Substitutions in a minibinder for an oxidoreductase subunit

The starting design was an 83-residue minibinder that rested two helices against NAD(P)H-dependent oxidoreductase subunit E from a Chloroflexota bacterium. The target sequence may be just one domain of that protein.

Target: MHSEHGPHHGRGRSVTLTDQTRAAIQKLVSTYPERRTALLPALKLAQTDAGYLSREAIAEAADVVGVPHSAALELAEFYTMLHTEPVPPALVVVCAQLPCALRGAEELVRDLRAGLREQIGNGLVEIERTSECFGACHRAPMARVGATYCENLDQERRRTLIQELAKA

Starting design: SNRSEELFMVSVDLILDAFEIARKTDDPEIKKGKKEIKKLFGRMQDMIMNGEASDEEMEKLYDRMEETLDFIVDTYAEELENQ

The two are predicted to dock like this:
Amino acid sequence: MHSEHGPHHGRGRSVTLTDQTRAAIQKLVSTYPERRTALLPALKLAQTDAGYLSREAIAEAADVVGVPHSAALELAEFYTMLHTEPVPPALVVVCAQLPCALRGAEELVRDLRAGLREQIGNGLVEIERTSECFGACHRAPMARVGATYCENLDQERRRTLIQELAKA
Amino acid sequence: SNRSEELFMVSVDLILDAFEIARKTDDPEIKKGKKEIKKLFGRMQDMIMNGEASDEEMEKLYDRMEETLDFIVDTYAEELENQ
């Protein structure tokens, strides 16, 4: 039996909506002519608290929208951008071998942590350094996100990367 | 496009109506209709996610979802009349 979220979140994580998120959903629903049309965007908003939708969060969102809990659950389970199970954090591995360190790896780590502070605090993103060679230090500063390499992370590219990861 | 995303968003009403009816009955034709409307919704979702949605194709899928829902509604109404 697993905790609500991965091992880095062993306790303290609410599985229900925060008051802030519940209020945001209520406001969102009020912008639609029919409340139930807001179900999908409401579920997307509910997912932002924990990076996935617990049974309890789905039920709360369904209550606000005015649909049966089972209908909301069924939709959440088959819409691929909604996660009904805890999602491991997006792991960003920054090359910190000496050649990469000389090209600004620590500045990259600092910028990523600053730009993703909320996501790191919520367990959606995790940033690590590695001394393992990526084999492309001439393209530093660089990082790996999952299996994808992000090279030549100048200011513009790291801003773009931060924006993409913040959507997770 | 904006039109395609709007069609997908409003298609949620169609699938919710289908789910509600399917929950109330074991009629095999309604179960088949539920499977079909879920399939159509999934195709719309795939097109949106892949960035391949055209307004014309999305409108065709939406129309088929409406037709499928109409079948489900009519079939259920006949069931209620025979109870």
């Amino acid at each position: 039996m697993h905790s609500e979220h991965g091992p880095h979140h062993g306790r303290g994580r609410s599985v229900t909506l925060t008051d802030q998120t519940r209020a945001a959903i209520q406001k969102l629903v009020s912008t639609y002519p029919e409340r139930r049309t807001a179900l999908l965007p409401a579920l997307k908003l509910a997912q932002t608290d924990a990076g996935y939708l617990s049974r309890e969060a789905i039920a709360e969102a369904a209550d606000v929208v005015g649909v049966p809990h089972s209908a909301a659950l069924e939709l959440a389970e088959f819409y691929t951008m909604l996660h009904t199970e805890p999602v491991p954090p997006a792991l960003v591995v920054v090359c910190a071998q000496l050649p990469c360190a000389l090209r600004g790896a620590e500045e990259l780590v600092r910028d990523l942590r600053a730009g993703l502070r909320e996501q790191i605090g919520n367990g959606l993103v995790e940033i690590e350094r590695t001394s393992e060679c990526f084999g492309a230090c001439h393209r530093a500063p660089m990082a790996r996100v999952g299996a994808t390499y992000c090279e030549n992370l100048d200011q513009e590219r790291r801003r773009t990367l931060i924006q993409e990861l913040a959507k997770a | 496009s904006n039109r395609s995303e709007e069609l997908f968003m409003v298609s949620v009403d169609l699938i919710l109506d289908a789910f509600e009816i399917a929950r109330k009955t074991d009629d095999p034709e309604i179960k088949k209709g539920k499977k079909e409307i879920k399939k159509l919704f999934g195709r719309m979702q795939d097109m949106i996610m892949n960035g391949e949605a055209s307004d014309e194709e999305m409108e065709k899928l939406y129309d088929r979802m409406e037709e499928t829902l109409d079948f489900i509604v009519d079939t259920y109404a006949e069931e209620l009349e025979n109870q």

The binder's first helix laid F8, M9, V12 and L16 over the target's L39, L40, P41 and Y79, with F19 against A71 and E74. Its D13 and D17 formed salt bridges with target R36. From the second helix, K34 and K38 paired with target E74, while F41, Q45 and M49 covered the stretch from target L75 to M81.

All structures and binding outcomes here are predictions, with no experimental measurements behind them. Each candidate was built on the baseline, the best design up to that point, and compared with it.

The predicted effect of Q45G on binding was favorable. Q45, in the second helix, had leaned on target Y79 and hydrogen-bonded to T80, whereas glycine only grazed Y79. Binder F41 now reached Y79, although V12 lost target L40 and D13 lost its snug fit against T37. Removing the side chain may have let the helix settle more comfortably against the target. This candidate became the baseline.

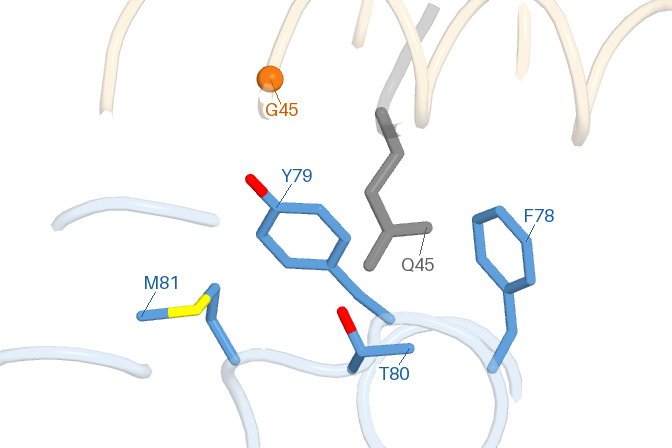
Q45G near target F78, Y79, T80 and M81, with the old side chain gray, the new one orange and the target's residues blue. In every panel, a dashed line is a polar contact in that particular model; the description keeps to bonds found in a majority of the models.

With G42Y, binding was expected to be far poorer. G42, also in the second helix, had just brushed target Y79, and with tyrosine there the binder could not be placed reliably. The gap was probably too narrow for an aromatic ring.

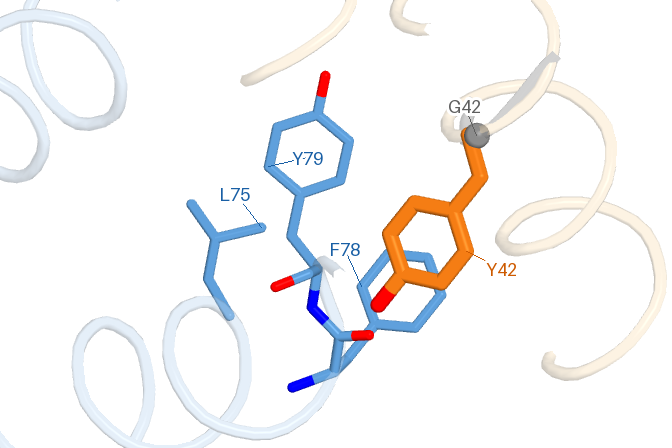
G42Y laid onto the baseline's pose, with target L75, F78 and Y79.

The computed verdict on F19W was reduced binding. F19 had rested against target E74. Tryptophan kept that contact and added L75, but binder I15 lost target F78. The larger ring may have gained its own contact at a neighbor's expense.

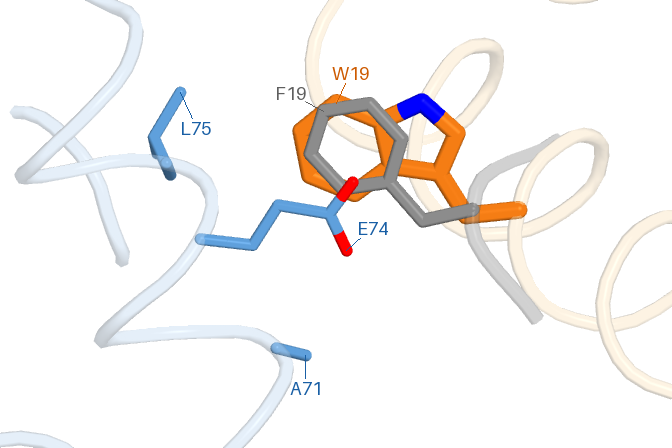
F19W beside target A71, E74 and L75.

F8Y had a strongly unfavorable predicted effect. F8 had nestled against target L40 and Y79, and the tyrosine candidate had no dependable binding arrangement. The added hydroxyl may have lacked room, or a hydrogen-bonding partner, in this greasy patch.

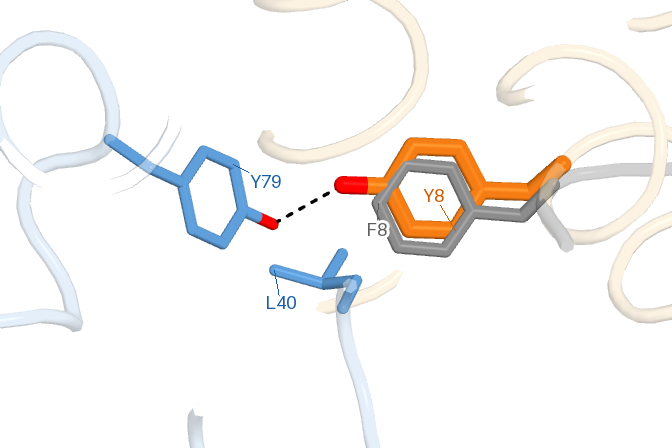
F8Y beside target L40 and Y79.

With L16A, binding was likely to be much weaker. L16, midway along the first helix, had lain against target R36 and L39, and the alanine version could not be positioned with confidence. A methyl group was presumably too short to replace leucine's nonpolar contact.

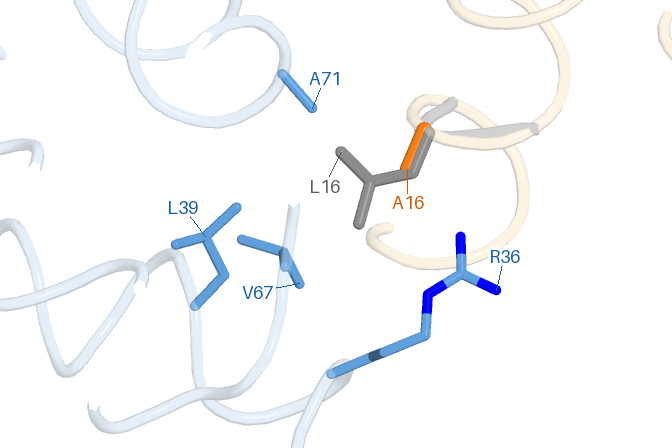
L16A laid onto the baseline's pose, with target R36, L39, V67 and A71.

For F8W, the modelled verdict was greatly reduced binding. Replacing the phenylalanine beside target L40 and Y79 again left the binder's placement uncertain. Tyrosine and tryptophan are both larger and carry a polar group, so either size or polarity could have been responsible.

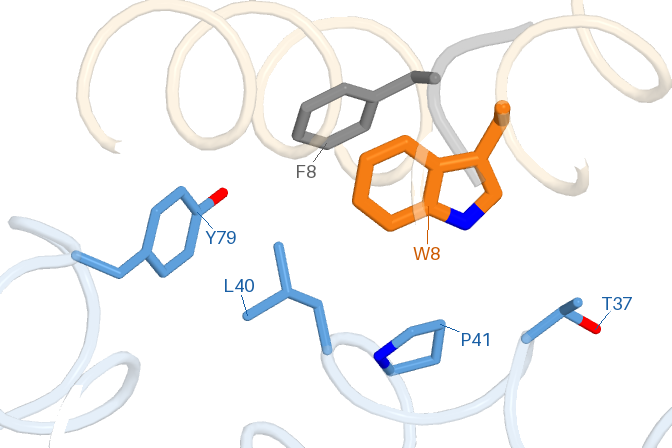
F8W among target T37, L40, P41 and Y79.

The predicted effect of F41V was unfavorable. F41 had spanned target L40, L75, F78 and Y79, while valine retained only F78 and Y79. Binder F8, M9 and I15 picked up target M81, L40 and Y79, respectively, but these gains apparently did not make up for the ring's reach.

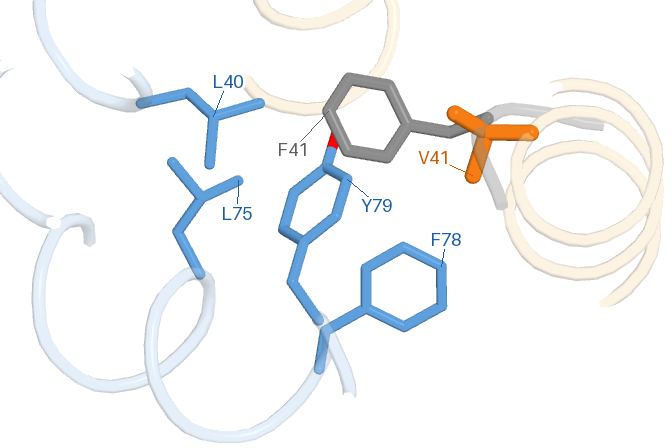
F41V facing target L40, L75, F78 and Y79.

With D13P, binding was expected to be far better. D13, in the first helix, had made a salt bridge with target R36 and a hydrogen bond to T37, but it also held a negative charge close to E34. Proline gave up those bonds and fitted against E34, R36 and T37. Relief of the charge repulsion plausibly outweighed the loss, even though proline often disturbs a helix. The baseline now carried D13P/Q45G.

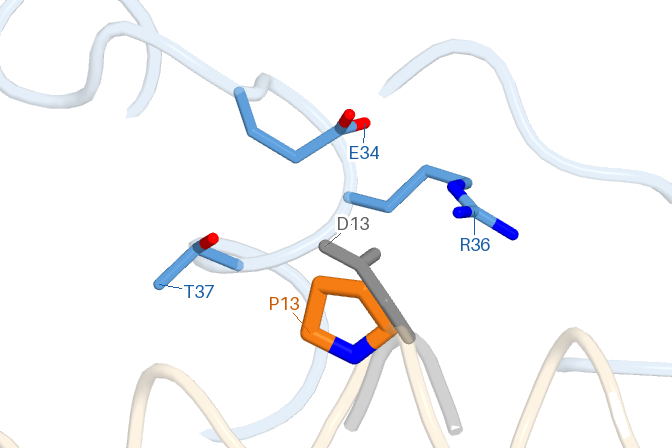
D13P beside target E34, R36 and T37.

The computed verdict on L16E was much weaker binding. Leucine's contacts with target R36 and L39 gave way to a complex with no trustworthy arrangement. Glutamate might in principle pair with R36, but this result and L16A together suggested that the site needed nonpolar bulk.

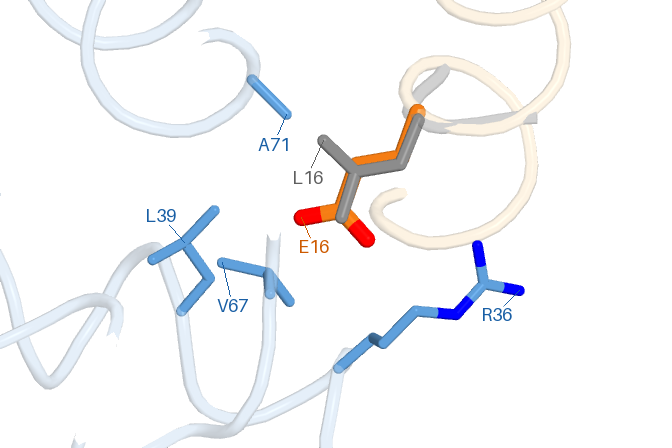
L16E laid onto the baseline's pose, with target R36, L39, V67 and A71.

V10L had essentially no predicted effect. Valine and leucine both merely skimmed target T37, so this first-helix position seemed peripheral. The baseline kept V10.

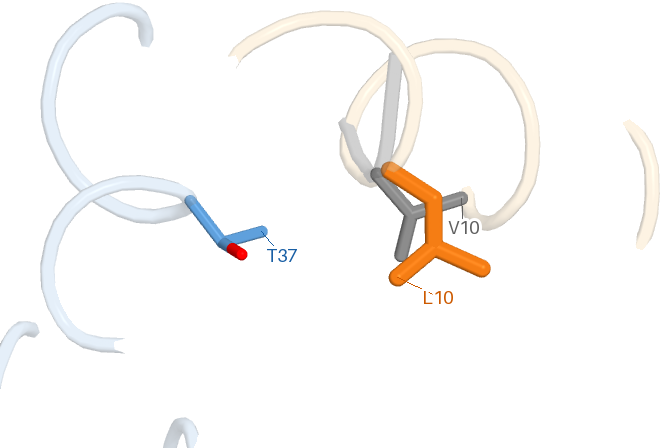
V10L near target T37.

With K38F, binding was likely to be poorer. In the baseline, K38 lay along target F78, and phenylalanine touched both F78 and E74. Binder V12 gained target L39 and F19 gained S70, but P13 lost E34, I15 lost F78 and F19 lost L75. The rigid ring may have shifted the first helix, and it also removed a positive charge near acidic E74.

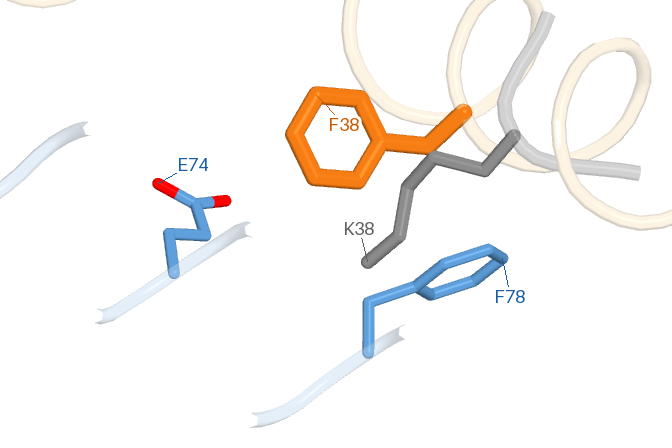
K38F beside target E74 and F78.

The modelled verdict on P13T was roughly unchanged binding. Of proline's partners, target E34, R36 and T37, threonine kept only R36. Elsewhere, binder V12 gained target L39 and F19 lost L75. The tie suggested that being compact and uncharged mattered more here than proline's ring. P13 stayed in the baseline.

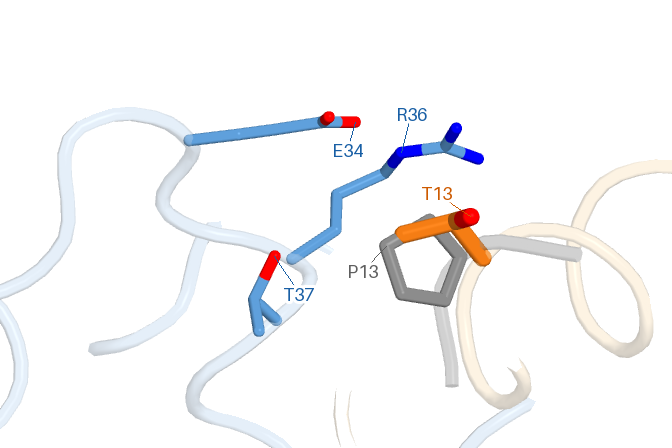
P13T beside target E34, R36 and T37.

The predicted effect of F19Y was strongly unfavorable. In this baseline F19 touched target E74, L75 and F78, but tyrosine held only E74. Binder I15 also lost F78, while M9 gained target Y32. Both tyrosine and tryptophan at position 19 cost I15 its contact, suggesting a space closely suited to phenylalanine.

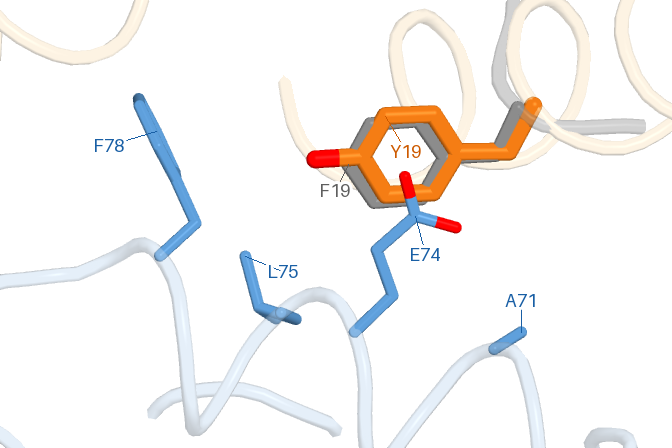
F19Y among target A71, E74, L75 and F78.

With P13K, binding was expected to be weaker. Lysine formed a salt bridge with target E34 but surrendered proline's contacts with R36 and T37. With acidic E34 and basic R36 so close, either charge at position 13 probably met repulsion as well as attraction.

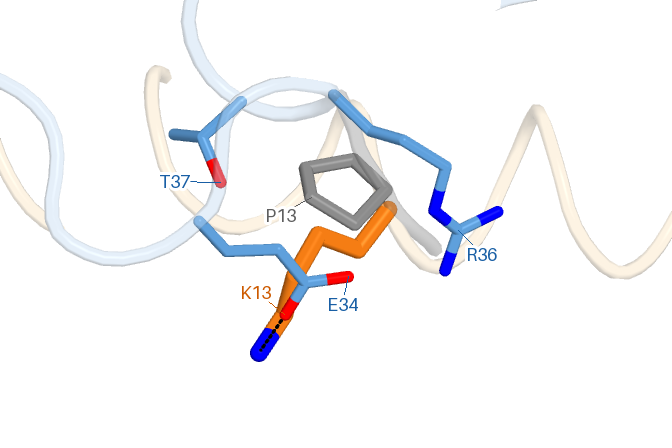
P13K beside target E34, R36 and T37.

For D17Y, the computed verdict was sharply reduced binding. D17 had formed a salt bridge with target R36, whereas tyrosine found no lasting partner, and binder F19 lost target F78. The charge pair appeared to be an important anchor for the first helix.

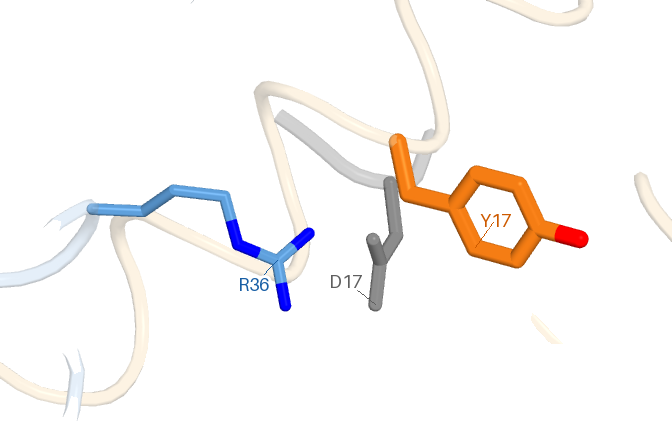
D17Y near target R36.

The predicted effect of F8I was about neutral. Isoleucine kept phenylalanine's contacts with target L40 and Y79. Binder M9 gained target Y32 and V12 gained L39 and L75, while F19 lost L75. Position 8 therefore seemed to need a fully nonpolar side chain of moderate size, aromatic or not. The baseline retained F8.

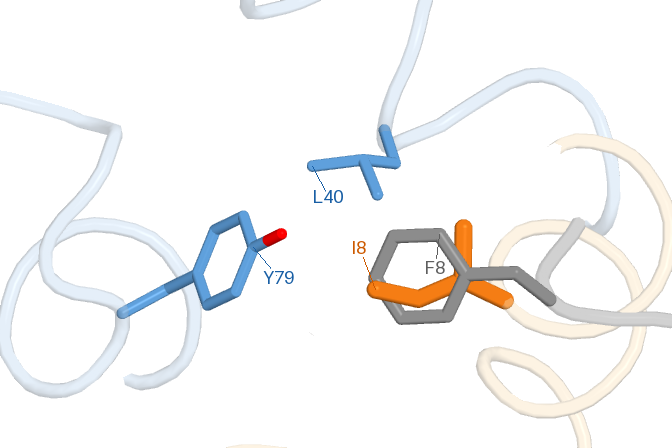
F8I beside target L40 and Y79.

With F41I, binding was likely to be far poorer. Isoleucine kept target F78 and Y79 but, like valine, missed L75. Binder F8 gained target M81 and R23 formed a salt bridge with E74, while F19 lost F78 and M49 lost M81. Both branched replacements apparently lacked phenylalanine's reach. The contacts did not clearly explain why this drop was steeper than for F41V, which had a different baseline.

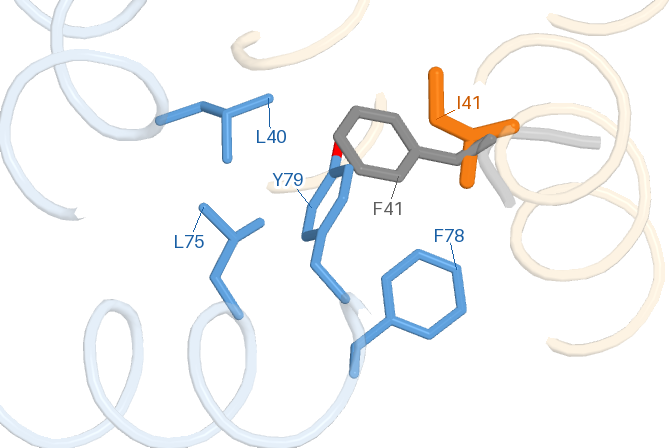
F41I facing target L40, L75, F78 and Y79.

The best design overall was D13P/Q45G, with a confidently modelled interface and far better predicted binding than the starting design.

Final design: SNRSEELFMVSVPLILDAFEIARKTDDPEIKKGKKEIKKLFGRMGDMIMNGEASDEEMEKLYDRMEETLDFIVDTYAEELENQ

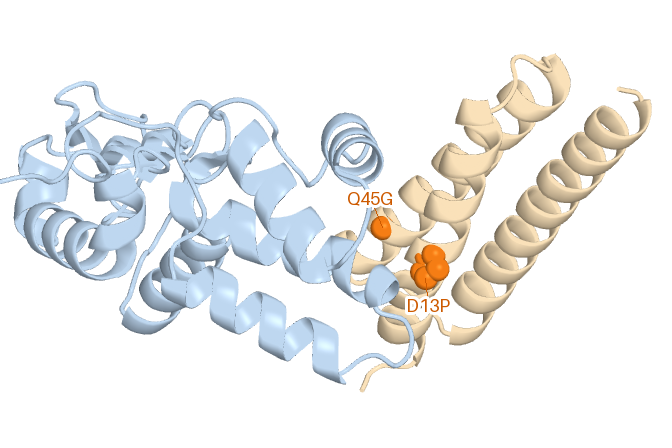
The whole final complex, with the target pale blue, the binder pale orange and the side chains that differ from the start as orange spheres.

For this target, the predictions favor a closely fitted nonpolar core. On the binder, that means phenylalanine or isoleucine at 8 against target L40 and Y79, leucine at 16 against R36 and L39, and phenylalanine at both 19 and 41 against L75 and F78. They favor glycine at 42 and 45, close to target Y79. Around that core, they favor aspartate at 17 to pair with target R36, lysine at 38 along F78, and compact, uncharged proline or threonine at 13. Binder K34 kept its salt bridge to target E74 but was never varied.

The predictions argue against tyrosine or tryptophan at 8 and 19, a smaller or charged residue at 16, and valine or isoleucine at 41. They also disfavor the aromatic rings tried at 17, 38 and 42, and a charge of either sign at 13.